# Antibody mutants against a cyanobacterial bAvd-like domain

The target is a bAvd-like domain-containing protein from Cyanophyceae, possibly just one domain of it. The site is a helical surface with a short connecting loop, where hydrophobic side chains lie among charged ones.

Target sequence: MPIIERLPKIHKFSLGDRIINQLYDLLEGLIKAKYAKNKLPQLESLNTELDILRYQTRMLLDFNKISVERYEYAIKLLDEIGIELGGWIKKQREREK

Starting antibody Fv: VH: QVQLQESGPGLVKPSETLSLTCTVSGFPVNSNALHWVRQAPGKGLEWLGVIFYDGYIYYNTPFTSRLTISVDTSKNQFSLKLSSVTAADTAVYYCARHNGAPFDHWGQGTLVTVSS VL: EIVLTQSPDFQSVTPKEKVTITCRASQSVDIYLHWYQQKPDQSPKLLIKHISTLDSGIPSRFSGSGSGTDFTLTINSLEAEDAATYYCQQTLLLPITFGQGTKLEIK

All structures and binding outcomes here are computed, and none has been tested by experiment. Numbering is sequential along each chain. Each mutant is built on and compared with the reference, the best design so far.

## Light-chain loops and CDR-H2

Introduce light-chain L92A and what you get is no shift in predicted binding. In CDR-L3, Leu92 rests against target Ser67 and shares a backbone hydrogen bond with target Val68. Alanine only grazes them, but light-chain Thr91 and Ile96 and heavy-chain His98 pick up contacts with Val68, which may compensate.

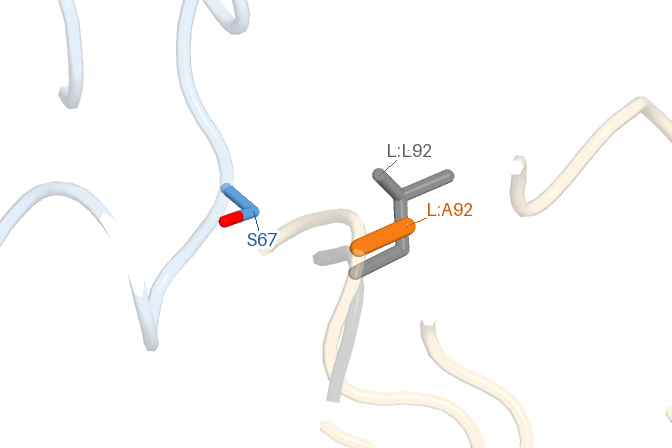
Light-chain L92A beside target Ser67, with the old side chain gray, the new one orange and the target blue. Here and below, any dashes link polar atoms that lie close in one sampled model; some don't hold up in repeat predictions, and the text doesn't count them.

The mutant combining heavy-chain D54T with light-chain Y32F and L92V is expected to bind less avidly than the reference. Asp54 forms a salt bridge with target Arg58 and a hydrogen bond with target Tyr71, while Tyr32 hydrogen-bonds to target Ser67 and Arg70. Losing the carboxylate and hydroxyl may matter, but the mutant cannot be placed reliably.

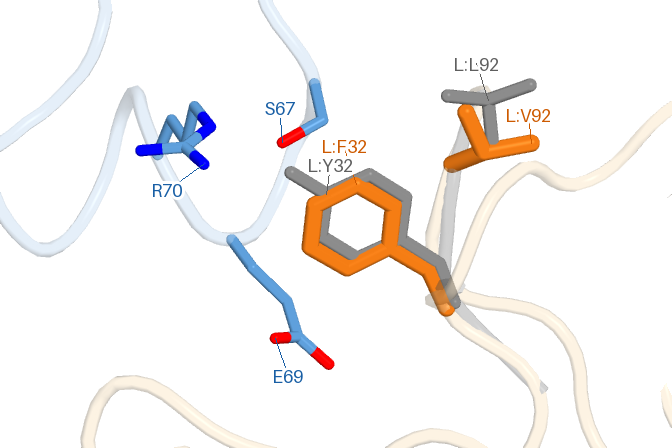
Light-chain Y32F and L92V laid onto the reference pose, with target Ser67, Glu69 and Arg70.

Here heavy-chain Y56F is examined, and predicted binding is unaffected. The CDR-H2 ring stays against target Arg58 and Leu61, trading its hydrogen bond to Asp62 for contact with Tyr71. Heavy-chain Asp54 loses its salt bridge, perhaps offset by a new bond from the heavy-chain Gly100 backbone to target Glu72.

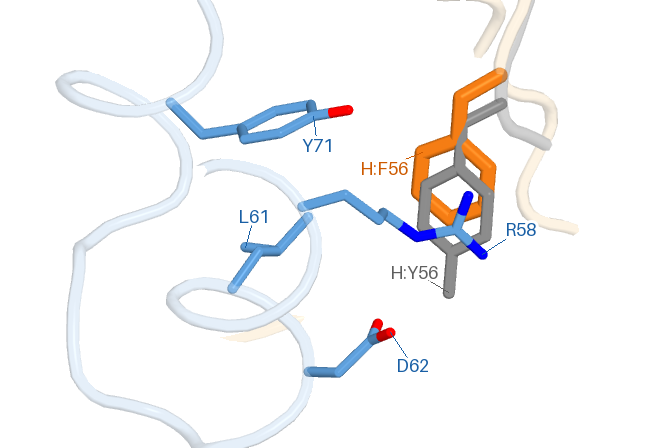
Heavy-chain Y56F with target Arg58, Leu61, Asp62 and Tyr71.

## CDR-L3 and CDR-H3

The computed effect of light-chain T91Y on binding is favorable, and this mutant becomes the reference. Thr91 touches and hydrogen-bonds to target Glu69, whereas tyrosine spans target Val68, Glu69 and Glu72 and bonds to Glu72. The wider coverage seems to outweigh hydrogen bonds lost by heavy-chain Ala33 and Tyr53 and light-chain His34.

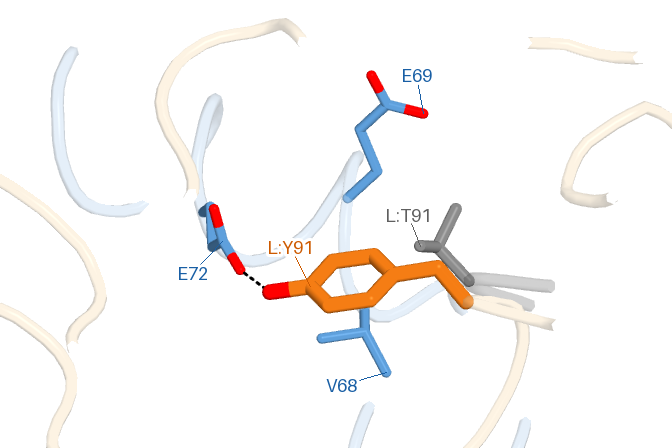
Light-chain T91Y with target Val68, Glu69 and Glu72.

Modelling places heavy-chain P102G level with the reference. Neither proline nor glycine at this CDR-H3 position holds a lasting contact with the target. Heavy-chain His98 loses touch with target Glu72, apparently at little cost.

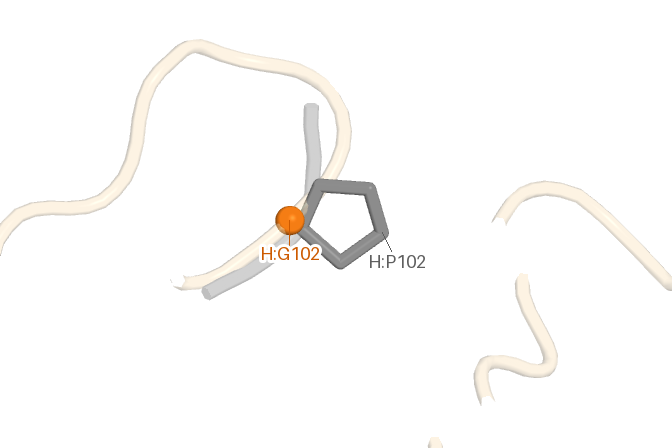
Heavy-chain P102G, with no target residue near enough to draw.

Introduce light-chain L92N and what you get is an improvement in predicted binding, so it is carried forward. Asparagine keeps the backbone hydrogen bond with target Val68 and gives up leucine's contact with target Ser67. A polar side chain may suit this spot better, but the contacts do not explain the gain.

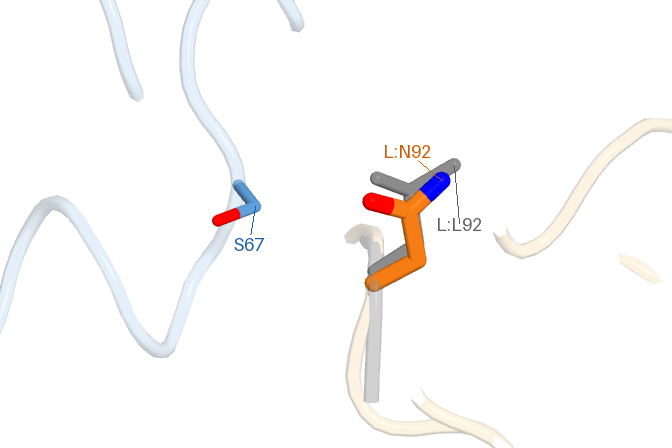
Light-chain L92N beside target Ser67.

The light-chain L93Q mutant is expected to bind much as the reference does. Leucine and glutamine both lie against target Asn64, suggesting that this loop contact does not need a hydrophobic partner. The reference keeps leucine.

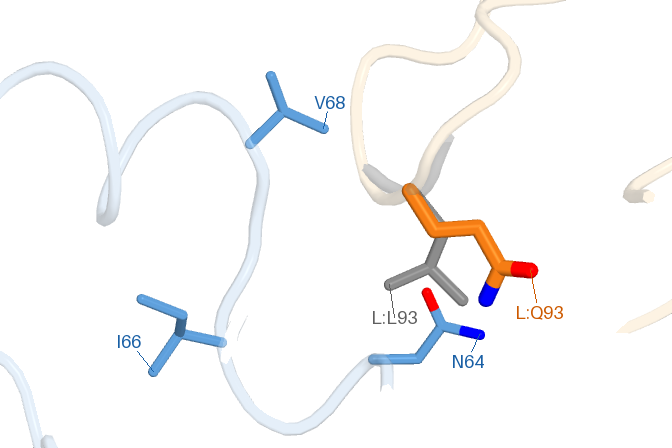
Light-chain L93Q with target Asn64, Ile66 and Val68.

## Contacts across both chains

Here heavy-chain D54M and G100M are examined with light-chain Y32M, and predicted binding is diminished. Met54 touches target Ile75 and Asp79 but cannot reproduce aspartate's bonds to target Arg58 and Tyr71. Met32 loses target Ser67, while Met100 gains target Tyr73. Nonpolar contact seems a poor exchange for these polar bonds, though no single mutation can be blamed.

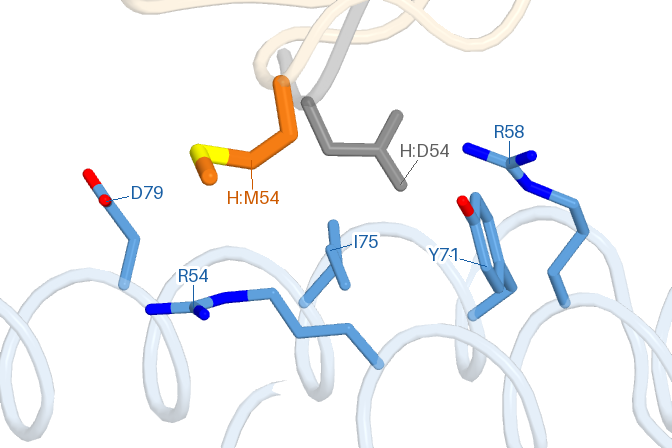
Heavy-chain D54M with target Arg54, Arg58, Tyr71, Ile75 and Asp79.

The computed effect of heavy-chain Y56E with light-chain Y91F and L93Q is strongly detrimental. Glu56 forms a salt bridge with target Arg58 but abandons target Leu61 and Asp62, which heavy-chain Tyr58 takes up. Phe91 has no hydroxyl to offer target Glu72. Since L93Q alone is neutral, the other two mutations are the likelier causes.

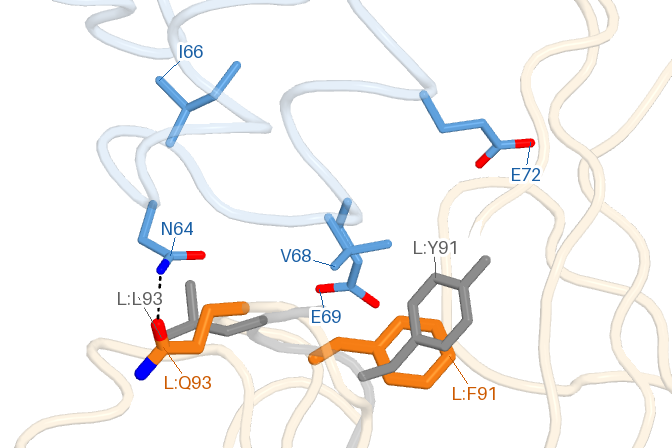
Light-chain Y91F and L93Q with target Asn64, Ile66, Val68, Glu69 and Glu72.

Modelling places light-chain L94W far below the reference. Like leucine, tryptophan sits on target Leu61 and Val68, but heavy-chain Phe52 now loses both residues, and light-chain Tyr91 no longer packs against target Glu72. The bulky indole probably crowds a hydrophobic patch that the two chains share.

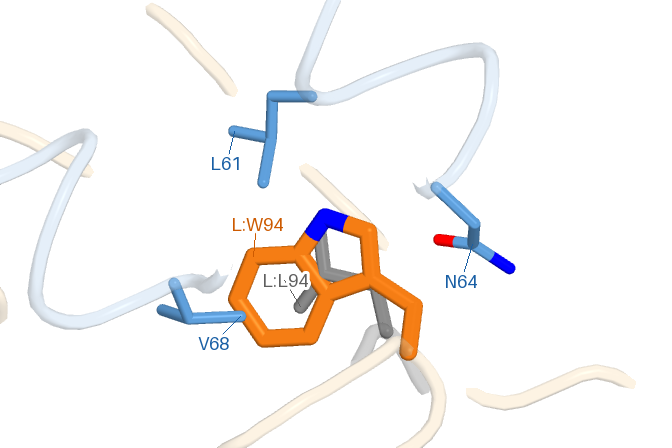
Light-chain L94W with target Leu61, Asn64 and Val68.

## CDR-H2 and CDR-L1

Introduce heavy-chain Y53S and what you get is no shift in predicted binding. Tyr53 lies along target Ile75, Lys76 and Asp79, bonding to the last, whereas serine only brushes the helix. New contacts, including a heavy-chain Ala33 backbone bond to target Glu72, may make up the difference. The reference is unchanged.

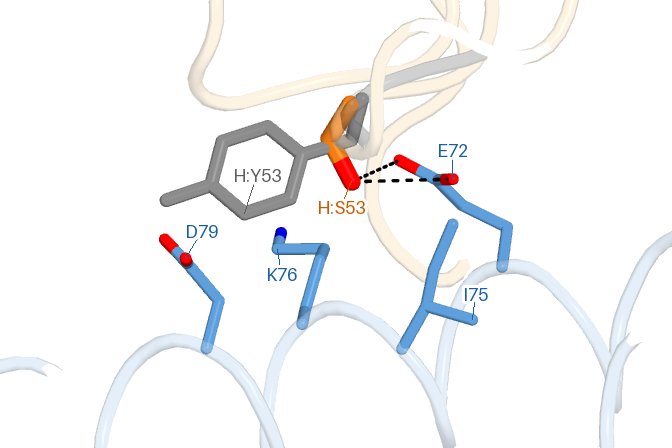
Heavy-chain Y53S with target Glu72, Ile75, Lys76 and Asp79.

The mutant combining heavy-chain F52Y and Y53N with light-chain Y32Q is expected to bind far less avidly than the reference. Three aromatic contacts change together: Phe52 around target Val68, Tyr53 around target Lys76, and Tyr32 on target Ser67 and Glu69. No dependable bound structure emerges to show which matters most.

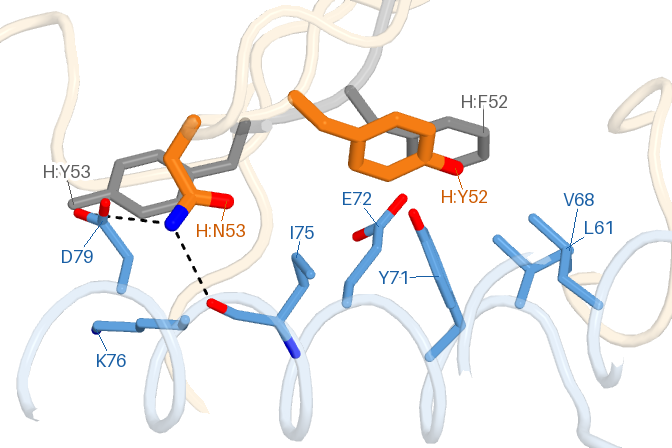
Heavy-chain F52Y and Y53N with target Leu61, Val68, Tyr71, Glu72, Ile75, Lys76 and Asp79.

Here heavy-chain F52Y is examined alone, and predicted binding is sharply diminished. Phe52 nestles among target Leu61, Val68, Tyr71 and Glu72, where an added hydroxyl plausibly finds neither room nor a partner. The mutant's placement is again uncertain, but this mutation could by itself account for the preceding result.

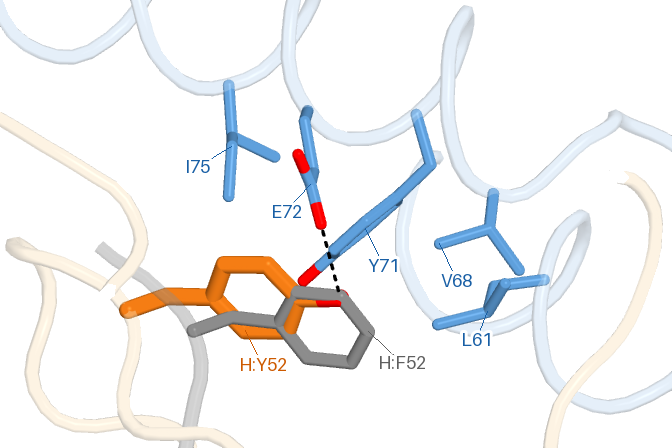
Heavy-chain F52Y with target Leu61, Val68, Tyr71, Glu72 and Ile75.

The computed effect of light-chain D30Y is strongly detrimental. Asp30 in CDR-L1 makes no persistent contact, while tyrosine touches and hydrogen-bonds to target Arg54 and Asp79. Light-chain Tyr32 loses its bond to target Ser67. Because Asp79 faces the heavy chain in the reference, the new contacts suggest a shifted, less favorable pose.

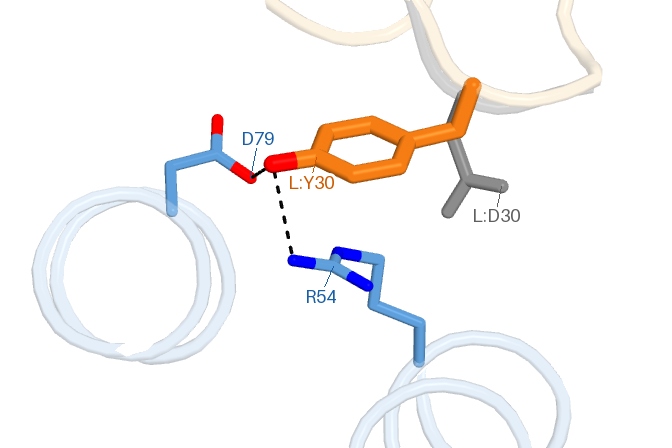
Light-chain D30Y with target Arg54 and Asp79, the reference binder laid onto the new pose.

## CDR-H1, CDR-H2 and CDR-L3

Modelling places heavy-chain Y53S and Y58R with light-chain L93Q above the reference, and all three are carried forward. Heavy-chain Arg58 forms a salt bridge with target Asp62, where tyrosine has no stable contact. Ser53 bonds to target Glu72 through backbone and side chain, as heavy-chain His98 and light-chain Tyr91 release their bonds to it. Gln93 stays on target Asn64. Y53S and L93Q are each neutral alone, which points toward the salt bridge, although Y58R is not isolated and the three may cooperate.

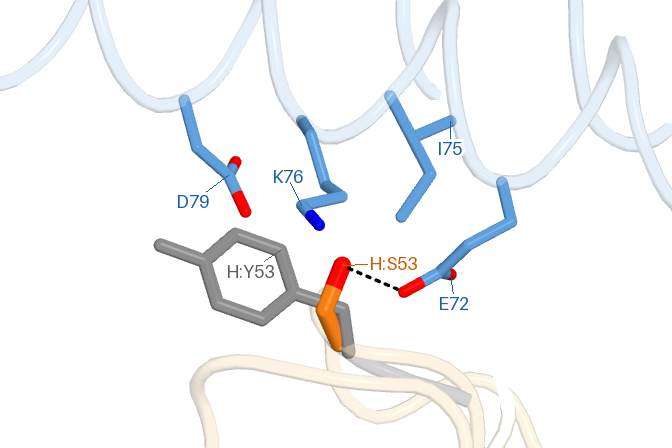
Heavy-chain Y53S in the triple mutant, with target Glu72, Ile75, Lys76 and Asp79.

Introduce light-chain L94F and what you get is a decline in predicted binding. Phenylalanine retains target Leu61 and Val68, and light-chain Gln93 gains a bond to target Asn64, but heavy-chain Ser53 loses both bonds to target Glu72. As with tryptophan, extra bulk here appears to disturb CDR-H2.

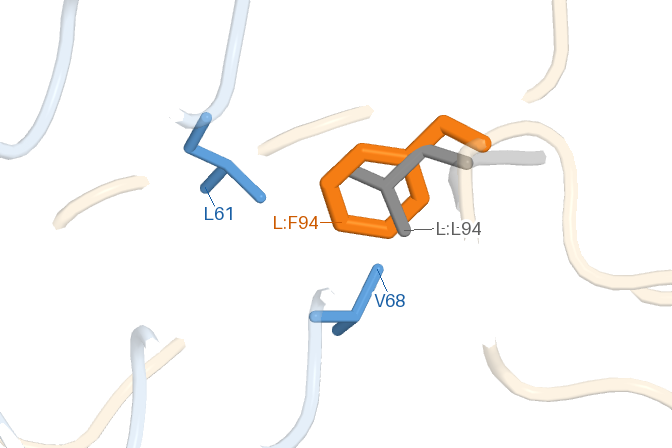
Light-chain L94F with target Leu61 and Val68.

The mutant combining heavy-chain A33S with light-chain Y91T and Q93E is expected to bind much as the reference does. Ser33 in CDR-H1 keeps the backbone bond to target Glu72, and Glu93 still meets target Asn64. Thr91 bonds to target Val68 and Glu69, perhaps balancing backbone bonds lost by light-chain Asn92 and heavy-chain Ser53.

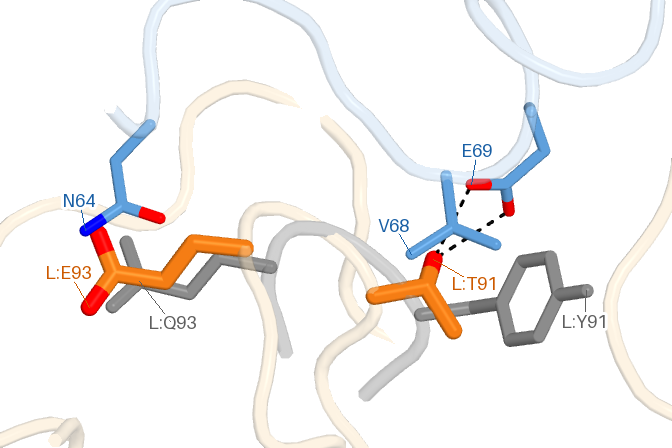
Light-chain Y91T and Q93E with target Asn64, Val68 and Glu69.

Here heavy-chain A33V, F52S and S53V are examined, and predicted binding is greatly diminished. Ser52 hydrogen-bonds to target Glu72 but vacates the hydrophobic patch. Val33 and Val53 make no hydrogen bonds to that glutamate, with Val53 lying instead along target Ile75, Lys76 and Asp79. Both the missing ring and the lost bonds may contribute.

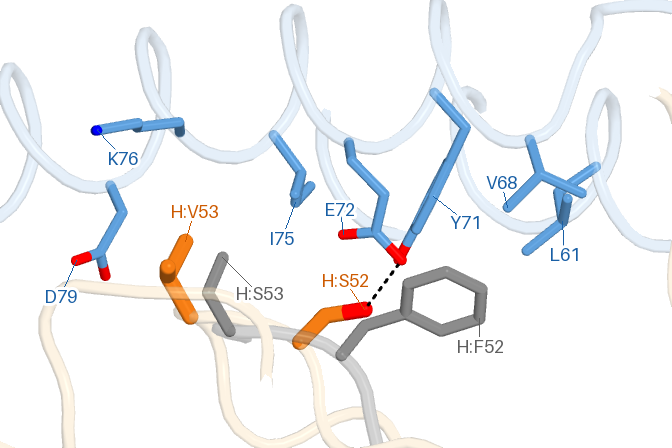
Heavy-chain F52S and S53V with target Leu61, Val68, Tyr71, Glu72, Ile75, Lys76 and Asp79.

## The whole interface

The best design carries heavy-chain Y53S and Y58R and light-chain T91Y, L92N and L93Q. It is predicted to bind far better than the start, with moderate confidence in the modelled interface.

Final sequence: VH: QVQLQESGPGLVKPSETLSLTCTVSGFPVNSNALHWVRQAPGKGLEWLGVIFSDGYIRYNTPFTSRLTISVDTSKNQFSLKLSSVTAADTAVYYCARHNGAPFDHWGQGTLVTVSS VL: EIVLTQSPDFQSVTPKEKVTITCRASQSVDIYLHWYQQKPDQSPKLLIKHISTLDSGIPSRFSGSGSGTDFTLTINSLEAEDAATYYCQQYNQLPITFGQGTKLEIK

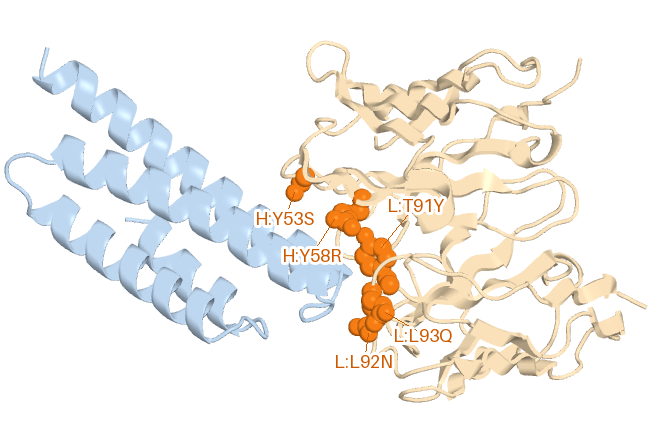
The final complex, with the target pale blue, the binder pale orange and side chains that differ from the start as orange spheres.

The predictions favor closely fitted nonpolar side chains over target Leu61 and Val68, supplied by heavy-chain Phe52 and light-chain Leu94. Around them they favor complementary charges, with heavy-chain Asp54 opposite target Arg58 and heavy-chain Arg58 opposite target Asp62. An aromatic ring at heavy-chain position 56 and tyrosine at light-chain position 32 also look useful, though their removal is tested only in combination.

Target Glu72 is well served by hydrogen bonds from heavy-chain Ser53 and the heavy-chain Ala33 backbone. In the light chain, position 92 favors asparagine with its backbone bonded to target Val68, tyrosine's advantage at 91 seems to depend on context, and 93 is tolerant.

The predictions argue against tyrosine at heavy-chain position 52 or light-chain position 30, large aromatics at light-chain position 94, and stripping several polar contacts at once.